Biochemist: The target is the extracellular Cu-Zn superoxide dismutase of Caenorhabditis elegans: EVIRARAYIFKAEAGKIPTELIGTIDFDQSGSFLKLNGSVSGLAAGKHGFHIHEKGDTGNGCLSAGGHYNPHKLSHGAPDDSNRHIGDLGNIESPASGDTLISVSDSLASLSGQYSIIGRSVVIHEKTDDLGRGTSDQSKTTGNAGSRLACGTIGTVEERILETTTASLPPVTQSQPIGSSSYYYSTFYLPIILYFLLSRIL

The starting design is an 83-residue minibinder: MADYTVDDAETLSGAAAIVRDYYGSPAFIQNLSDDEYRVWQLIDALFEDLGRKPTDAEVEQLLTESRQDLLYDLARAALERAS

This is the structural model for those sequences.
Amino acid sequence: EVIRARAYIFKAEAGKIPTELIGTIDFDQSGSFLKLNGSVSGLAAGKHGFHIHEKGDTGNGCLSAGGHYNPHKLSHGAPDDSNRHIGDLGNIESPASGDTLISVSDSLASLSGQYSIIGRSVVIHEKTDDLGRGTSDQSKTTGNAGSRLACGTIGTVEERILETTTASLPPVTQSQPIGSSSYYYSTFYLPIILYFLLSRIL
Amino acid sequence: MADYTVDDAETLSGAAAIVRDYYGSPAFIQNLSDDEYRVWQLIDALFEDLGRKPTDAEVEQLLTESRQDLLYDLARAALERAS
């Protein structure tokens, strides 16, 4: 299972592939808990919508990333709402310097499983995400966070090999004695055999 | 809600405006197919990014031809529902 990921955050460039790197975000998975740590530069002071978007395609001024990652077709909300997009990570806050430290924790977004965020994107928005609490219909879709300032694809950095029983995952390679023809009957072959060695196929 | 005509649904820009205005509520999102939801979501995102109504060219650049057809279908369905 993936336990660490990283996104290199590039400034959005309308109608083209982005080239200006403005920061990085590291992702650390610990059980169901995901921690995002990093920094970006050049943001206006104040709060900026901060979301995971469905696609890892950062083209077209980050529009190719699609909408918020929302496989369950729920409404936009705050990170602590039960009714939220998987990608709804709230706001980050930039000081007057524009050098923004990112420290976000989430219990829904994950680097592993059916709804993994690996290969998707982080997008930083122009305006404050109203967290689904605004008066317009868009409060329940985009959070009124405005244009996309920057984005980056979420790539794998480190994986942990899961320890599982061998009953469901036969060995990739094993040595098989030629004289074991009676064991080729399928009824108990796989549960008893210690390995398959792919080199035997040669 | 703006007053839309049948002619508005015949352009990509007009269809986008109709779809954004009519399908913005959570109740309607649940009824969209996956492909329809993706089209609606891209249109909503485009409006949000621009802060204005997109042109025909801007919608055309964002959507494949099959998604443009879905956009027209969604807009027409919205007008029928409102009439």

How does it sit on the target?

Structural biologist: Every structure and binding effect here, however plausible, is predicted rather than measured. The binder leans mainly on its fourth helix. At one end, its Asp34 and Arg38 form salt bridges with target Lys73 and Glu54. Midway, its Gln41 and Asp44 hydrogen-bond to the target's His68 backbone and Thr141. At the other end, its Glu48 and Asp49 meet the target loop from Ala145 to Arg148.

Biochemist: Does a mutant with Tyr37 to Leu, Glu48 to His and Asp49 to Lys lose or gain affinity?

Structural biologist: Binder Tyr37 hydrogen-bonds to target Asn70 and rests on Lys73, while the two acids bond to that loop's backbone. The mutant is predicted to lose a great deal of affinity. It has no reliable placement, perhaps because the backbone amides lose their carboxylate partners, though no single mutation can be blamed.

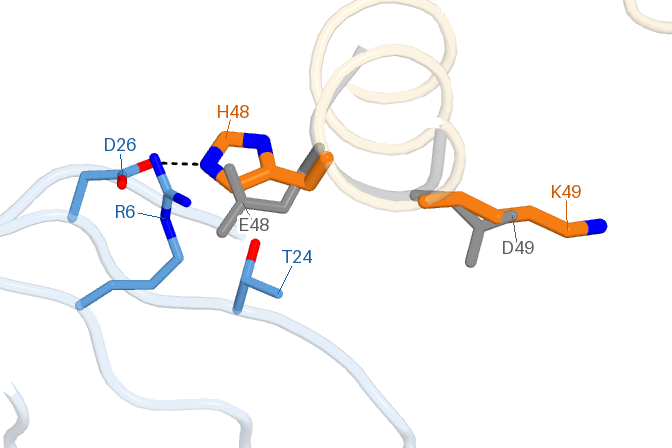
Glu48 to His and Asp49 to Lys, with the old binder laid onto the new pose, old side chains gray, new ones orange, and target Arg6, Thr24 and Asp26 blue. Throughout, dashed lines are the polar contacts of just the one model drawn; the discussion ignores those that don't recur across predictions.

Biochemist: Up, down or flat: how does Arg20 to His affect binding?

Structural biologist: Arg20, on the binder's second helix, lies against target Gln138. Predicted binding goes down. Histidine makes no lasting contact, and the pose shifts, gaining contacts around target Glu54 but losing bonds to Lys73. Arginine's reach probably helps hold the binder's orientation.

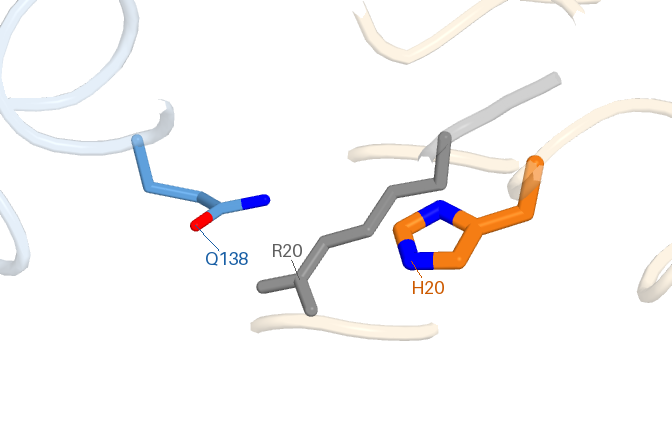
Arg20 to His, with target Gln138.

Biochemist: Does Leu32 to Tyr hurt binding?

Structural biologist: This binder loop residue hydrogen-bonds through its backbone to target Lys73. Yes, the mutation is predicted to hurt, and the docking becomes uncertain. Tyrosine could make the same backbone bond, so that contact doesn't explain the loss.

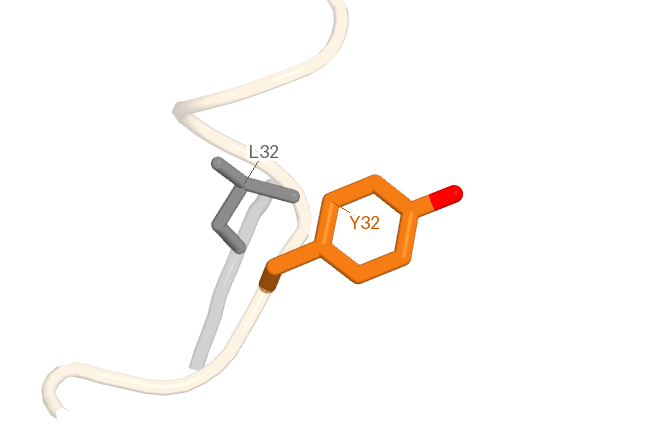
Leu32 to Tyr, with no target residue near enough to draw.

Biochemist: What does Arg38 to His do?

Structural biologist: It replaces the fourth-helix arginine paired with target Glu54. It slightly enhances predicted binding, so this mutant becomes the parent sequence, on which further mutations are made. His38 hydrogen-bonds to target Glu54 and lies against Lys55, and binder Leu62 now meets target Leu63. A compact polar ring may suit this spot by adding packing while still engaging the acid.

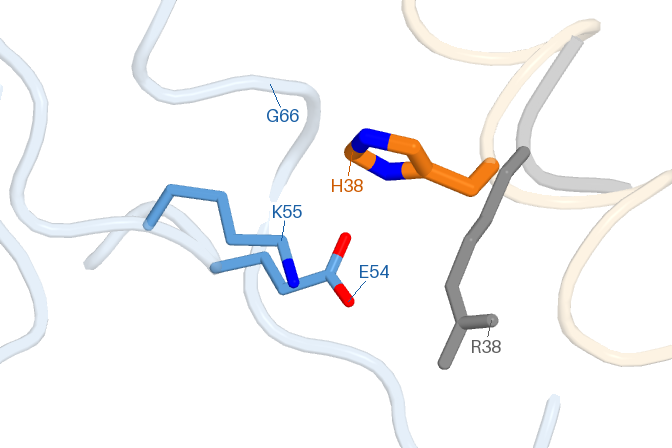
Arg38 to His, with target Glu54, Lys55 and Gly66.

Biochemist: After Gly24 to Asn, Ile29 to Tyr and Glu48 to Tyr, does binding go down?

Structural biologist: Binder Gly24 grazes target Asp137 and Thr141, Ile29 rests on target Lys73, and Glu48 bonds to target Thr142 and the backbone of Ala145 and Gly146. Yes, computed binding goes down. Asn24 and Tyr29 keep the old contacts, while Tyr48 lies against target Gln138 and bonds to the backbone of Asn144 and Gly146. Binder Arg20 loses target Gln138, and binder Asp49 loses target Leu63. The ring at 48 may unsettle these contacts, but it isn't tested alone.

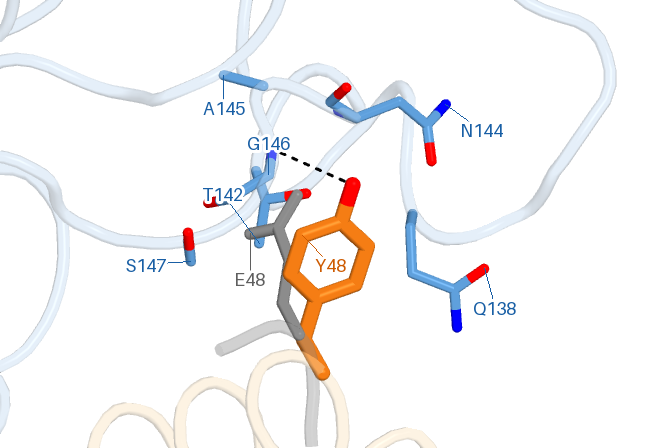
Glu48 to Tyr, with target Gln138, Thr142 and Asn144 through Ser147.

Biochemist: Is affinity lost or gained with Ala45 to Asp and Gln61 to Ser?

Structural biologist: Binder Ala45 brushes target Leu63 and Arg148, and Gln61, on the fifth helix, just reaches target Gly15 and Asn60. Predicted affinity falls sharply, and no convincing complex forms. Despite the nearby arginine, another acid among binder Asp44, Glu48 and Asp49 may be hard to accommodate, although Ser61 could contribute.

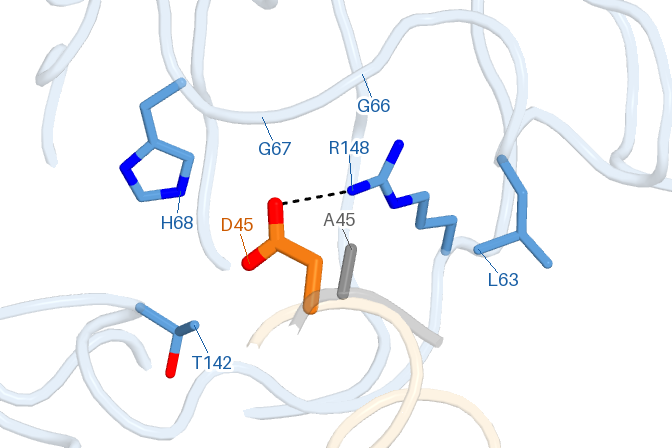
Ala45 to Asp, with target Leu63, His68, Thr142 and Arg148.

Biochemist: Up, down or flat for Asp3 to Thr, Ala45 to Ser and Asp49 to Glu?

Structural biologist: Binder Asp3 has no stable contact and Ala45 only its light ones, while Asp49 touches target Leu63 and Ser147 and bonds to the Arg148 backbone. Modelled binding is slightly up, and all three join the parent sequence. Ser45 adds a hydrogen bond to target Arg148, Glu49 keeps the aspartate's contacts, and Thr3 stays uninvolved. The small hydroxyl is a plausible source of the gain, but its effect isn't isolated.

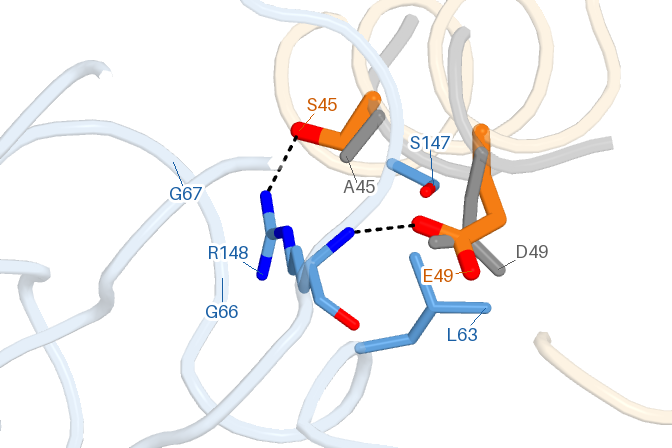
Asp49 to Glu and Ala45 to Ser, with target Leu63, Ser147 and Arg148.

Biochemist: Does Leu50 to Thr hurt?

Structural biologist: Leu50 is on the binder's fourth helix but doesn't engage the target. No, predicted binding is essentially unchanged, and the parent sequence keeps leucine. Threonine doesn't engage it either, which probably explains the indifference, though binder Gln30 gains some packing against target Lys73.

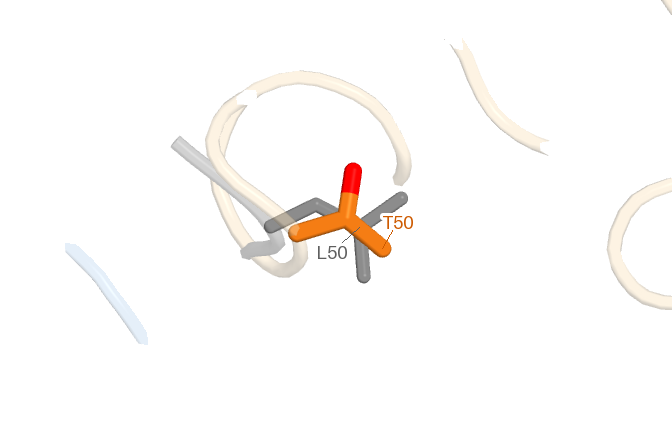
Leu50 to Thr, with no target residue near enough to draw.

Biochemist: Explain what Glu49 to Phe does to binding.

Structural biologist: Binder Glu49 sits against target Leu63 and Ser147 and bonds to the Arg148 backbone. The mutation severely impairs predicted binding, leaving no dependable pose. Phenylalanine might seem a good partner for leucine, but it is bulky and cannot make that hydrogen bond. Since aspartate and glutamate both fit, the site probably needs a carboxylate.

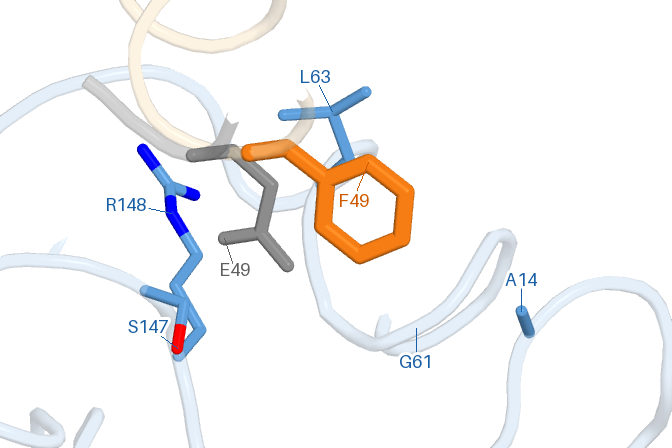
Glu49 to Phe, with target Leu63, Ser147 and Arg148.

Biochemist: With Leu12 to Pro, Gly24 to Pro, Gln30 to Arg and Asp73 to Ala, does binding go down?

Structural biologist: Binder Leu12 and Asp73 make no persistent contact, Gly24 skims target Thr141, and Gln30 bonds to the backbone of target Lys73. No, it is predicted to go up instead, and all four are carried forward. Pro24 settles against target Asp137, Arg30 gives up the backbone bond and only grazes the lysine, and the other two stay out of contact. Proline may stiffen the binder loop at 24 while adding packing, but the credit belongs to the set.

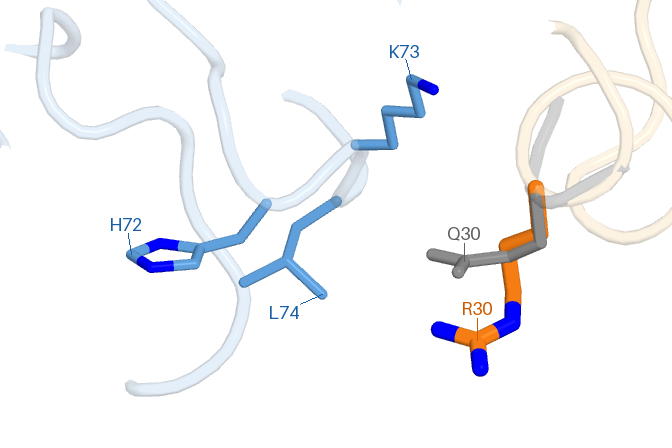
Gln30 to Arg, with target His72, Lys73 and Leu74.

Biochemist: Does the mutant with Ile29 to Asp, Asp44 to His and Ser45 to Asp lose or gain affinity?

Structural biologist: Binder Ile29 leans on target Lys73, while Asp44 and Ser45 bond to target Thr141 and Arg148, respectively. It loses heavily in predicted affinity. No trustworthy pose remains, possibly because three contacts are disturbed together. Aspartate at 45 again accompanies a large loss, again alongside other changes.

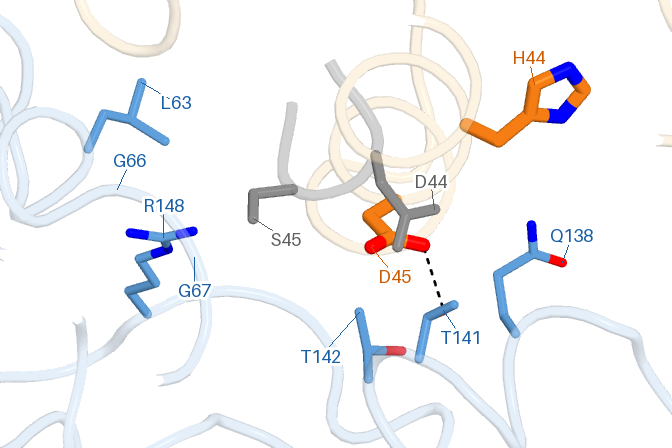
Ser45 to Asp and Asp44 to His, with target Leu63, Thr141, Thr142 and Arg148.

Biochemist: And Arg20 to Thr, Pro26 to Asn, Ser45 to Gln and Glu48 to Ser: up, down or flat?

Structural biologist: Binder Arg20 meets target Gln138, Pro26 brushes target Ser75, and Ser45 and Glu48 bond to the target between Thr142 and Arg148. Computed binding is far down, with no clear docking. Thr20 and Ser48 may be too short to reach their partners and Gln45 too large, but these effects can't be separated.

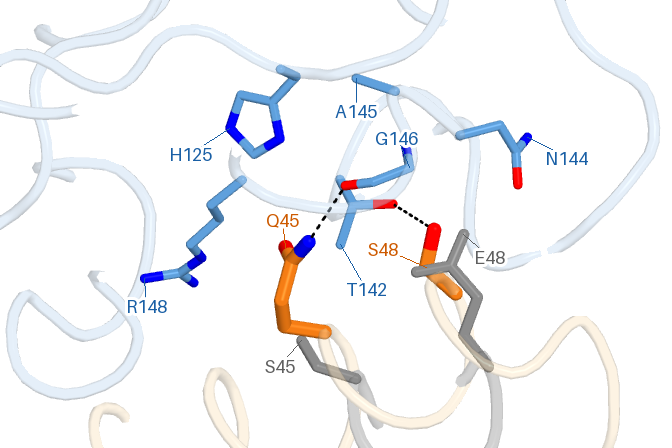
Glu48 to Ser and Ser45 to Gln, with the old binder laid onto the new pose, beside target Thr142, Ala145, Gly146 and Arg148.

Biochemist: Do Ile29 to Tyr and Trp40 to Phe hurt binding?

Structural biologist: Ile29, on the binder's third helix, touches target Lys73, and Trp40, on the fourth, covers target Thr141. No, they are predicted to help, and both enter the parent sequence. Tyr29 keeps the lysine contact and adds a hydrogen bond to the backbone of target Leu74, while Phe40 still covers the threonine. The new bond, the smaller ring or both may be responsible. Tyr29 also appears, without this bond, in the weaker mutant with Asn24 and Tyr48, which suggests its companions are the trouble there.

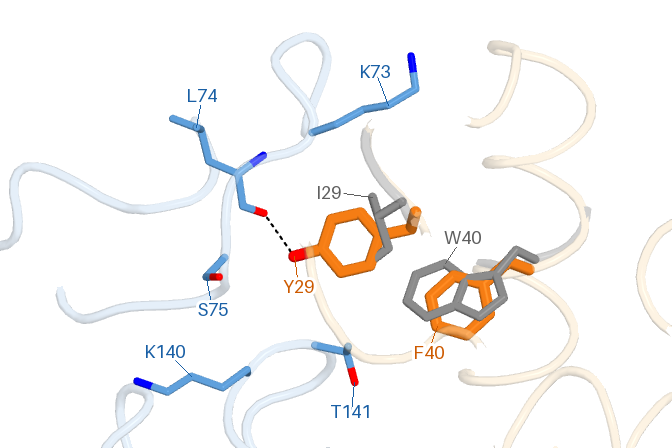
Ile29 to Tyr and Trp40 to Phe, with target Lys73, Leu74 and Thr141.

Biochemist: What does Asp34 to Glu do to binding?

Structural biologist: Binder Asp34 forms the salt bridge with target Lys73. The mutation impairs modelled binding. Glu34 holds no stable contact, and a new touch between binder Pro24 and target Thr141 apparently doesn't compensate. The charge is the same, so the extra methylene probably misplaces the carboxylate.

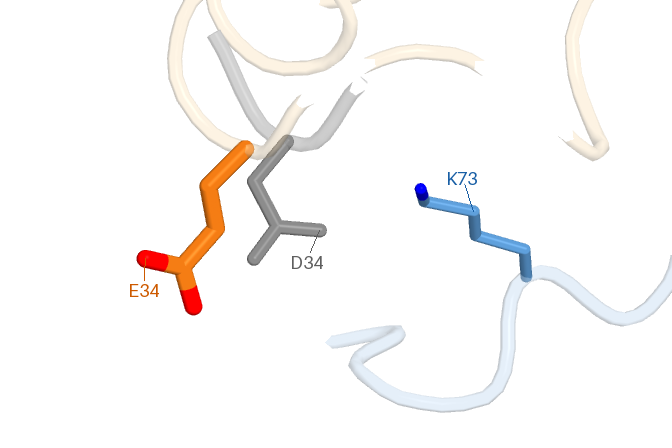
Asp34 to Glu, with target Lys73.

Biochemist: Which design is best overall?

Structural biologist: The parent sequence that gains Tyr29 and Phe40, which also carries Thr3, Pro12, Pro24, Arg30, His38, Ser45, Glu49 and Ala73. It is predicted to bind far better than the start, with a confidently modelled interface: MATYTVDDAETPSGAAAIVRDYYPSPAFYRNLSDDEYHVFQLIDSLFEELGRKPTDAEVEQLLTESRQDLLYALARAALERAS

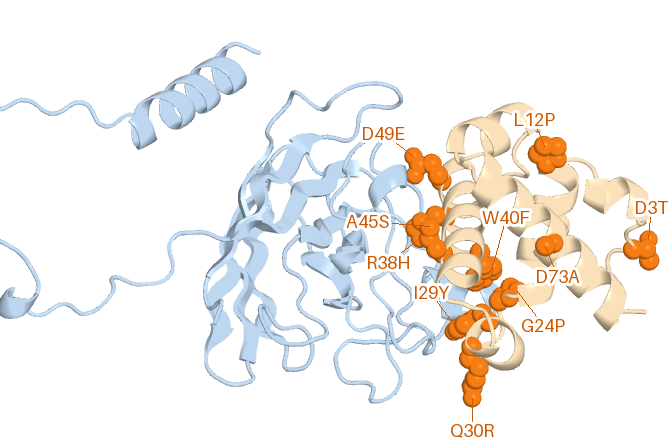
The whole final complex, with the target pale blue, the binder pale orange and side chains that differ from the start as orange spheres.

Biochemist: So what does this target want from a binder?

Structural biologist: The predictions favor a largely polar fourth helix with well-placed acids: a short aspartate at 34 for target Lys73, glutamate at 48 for the target's Ala145 and Gly146 backbone, and either acid at 49 for its Arg148 backbone. Between them, binder Tyr37, Gln41 and Asp44 keep their hydrogen bonds, and histidine at 38 is slightly preferred beside target Glu54. Outside that helix, they favor a long arginine at 20 against target Gln138.

With support only from combined mutations, they also favor a small serine at binder position 45, phenylalanine at 40, tyrosine at 29 and proline at 24. They argue against lengthening binder Asp34, shortening Arg20, or putting tyrosine at 32 or phenylalanine at 49 and, less certainly, against removing the acid at 48 or placing aspartate or glutamine at 45.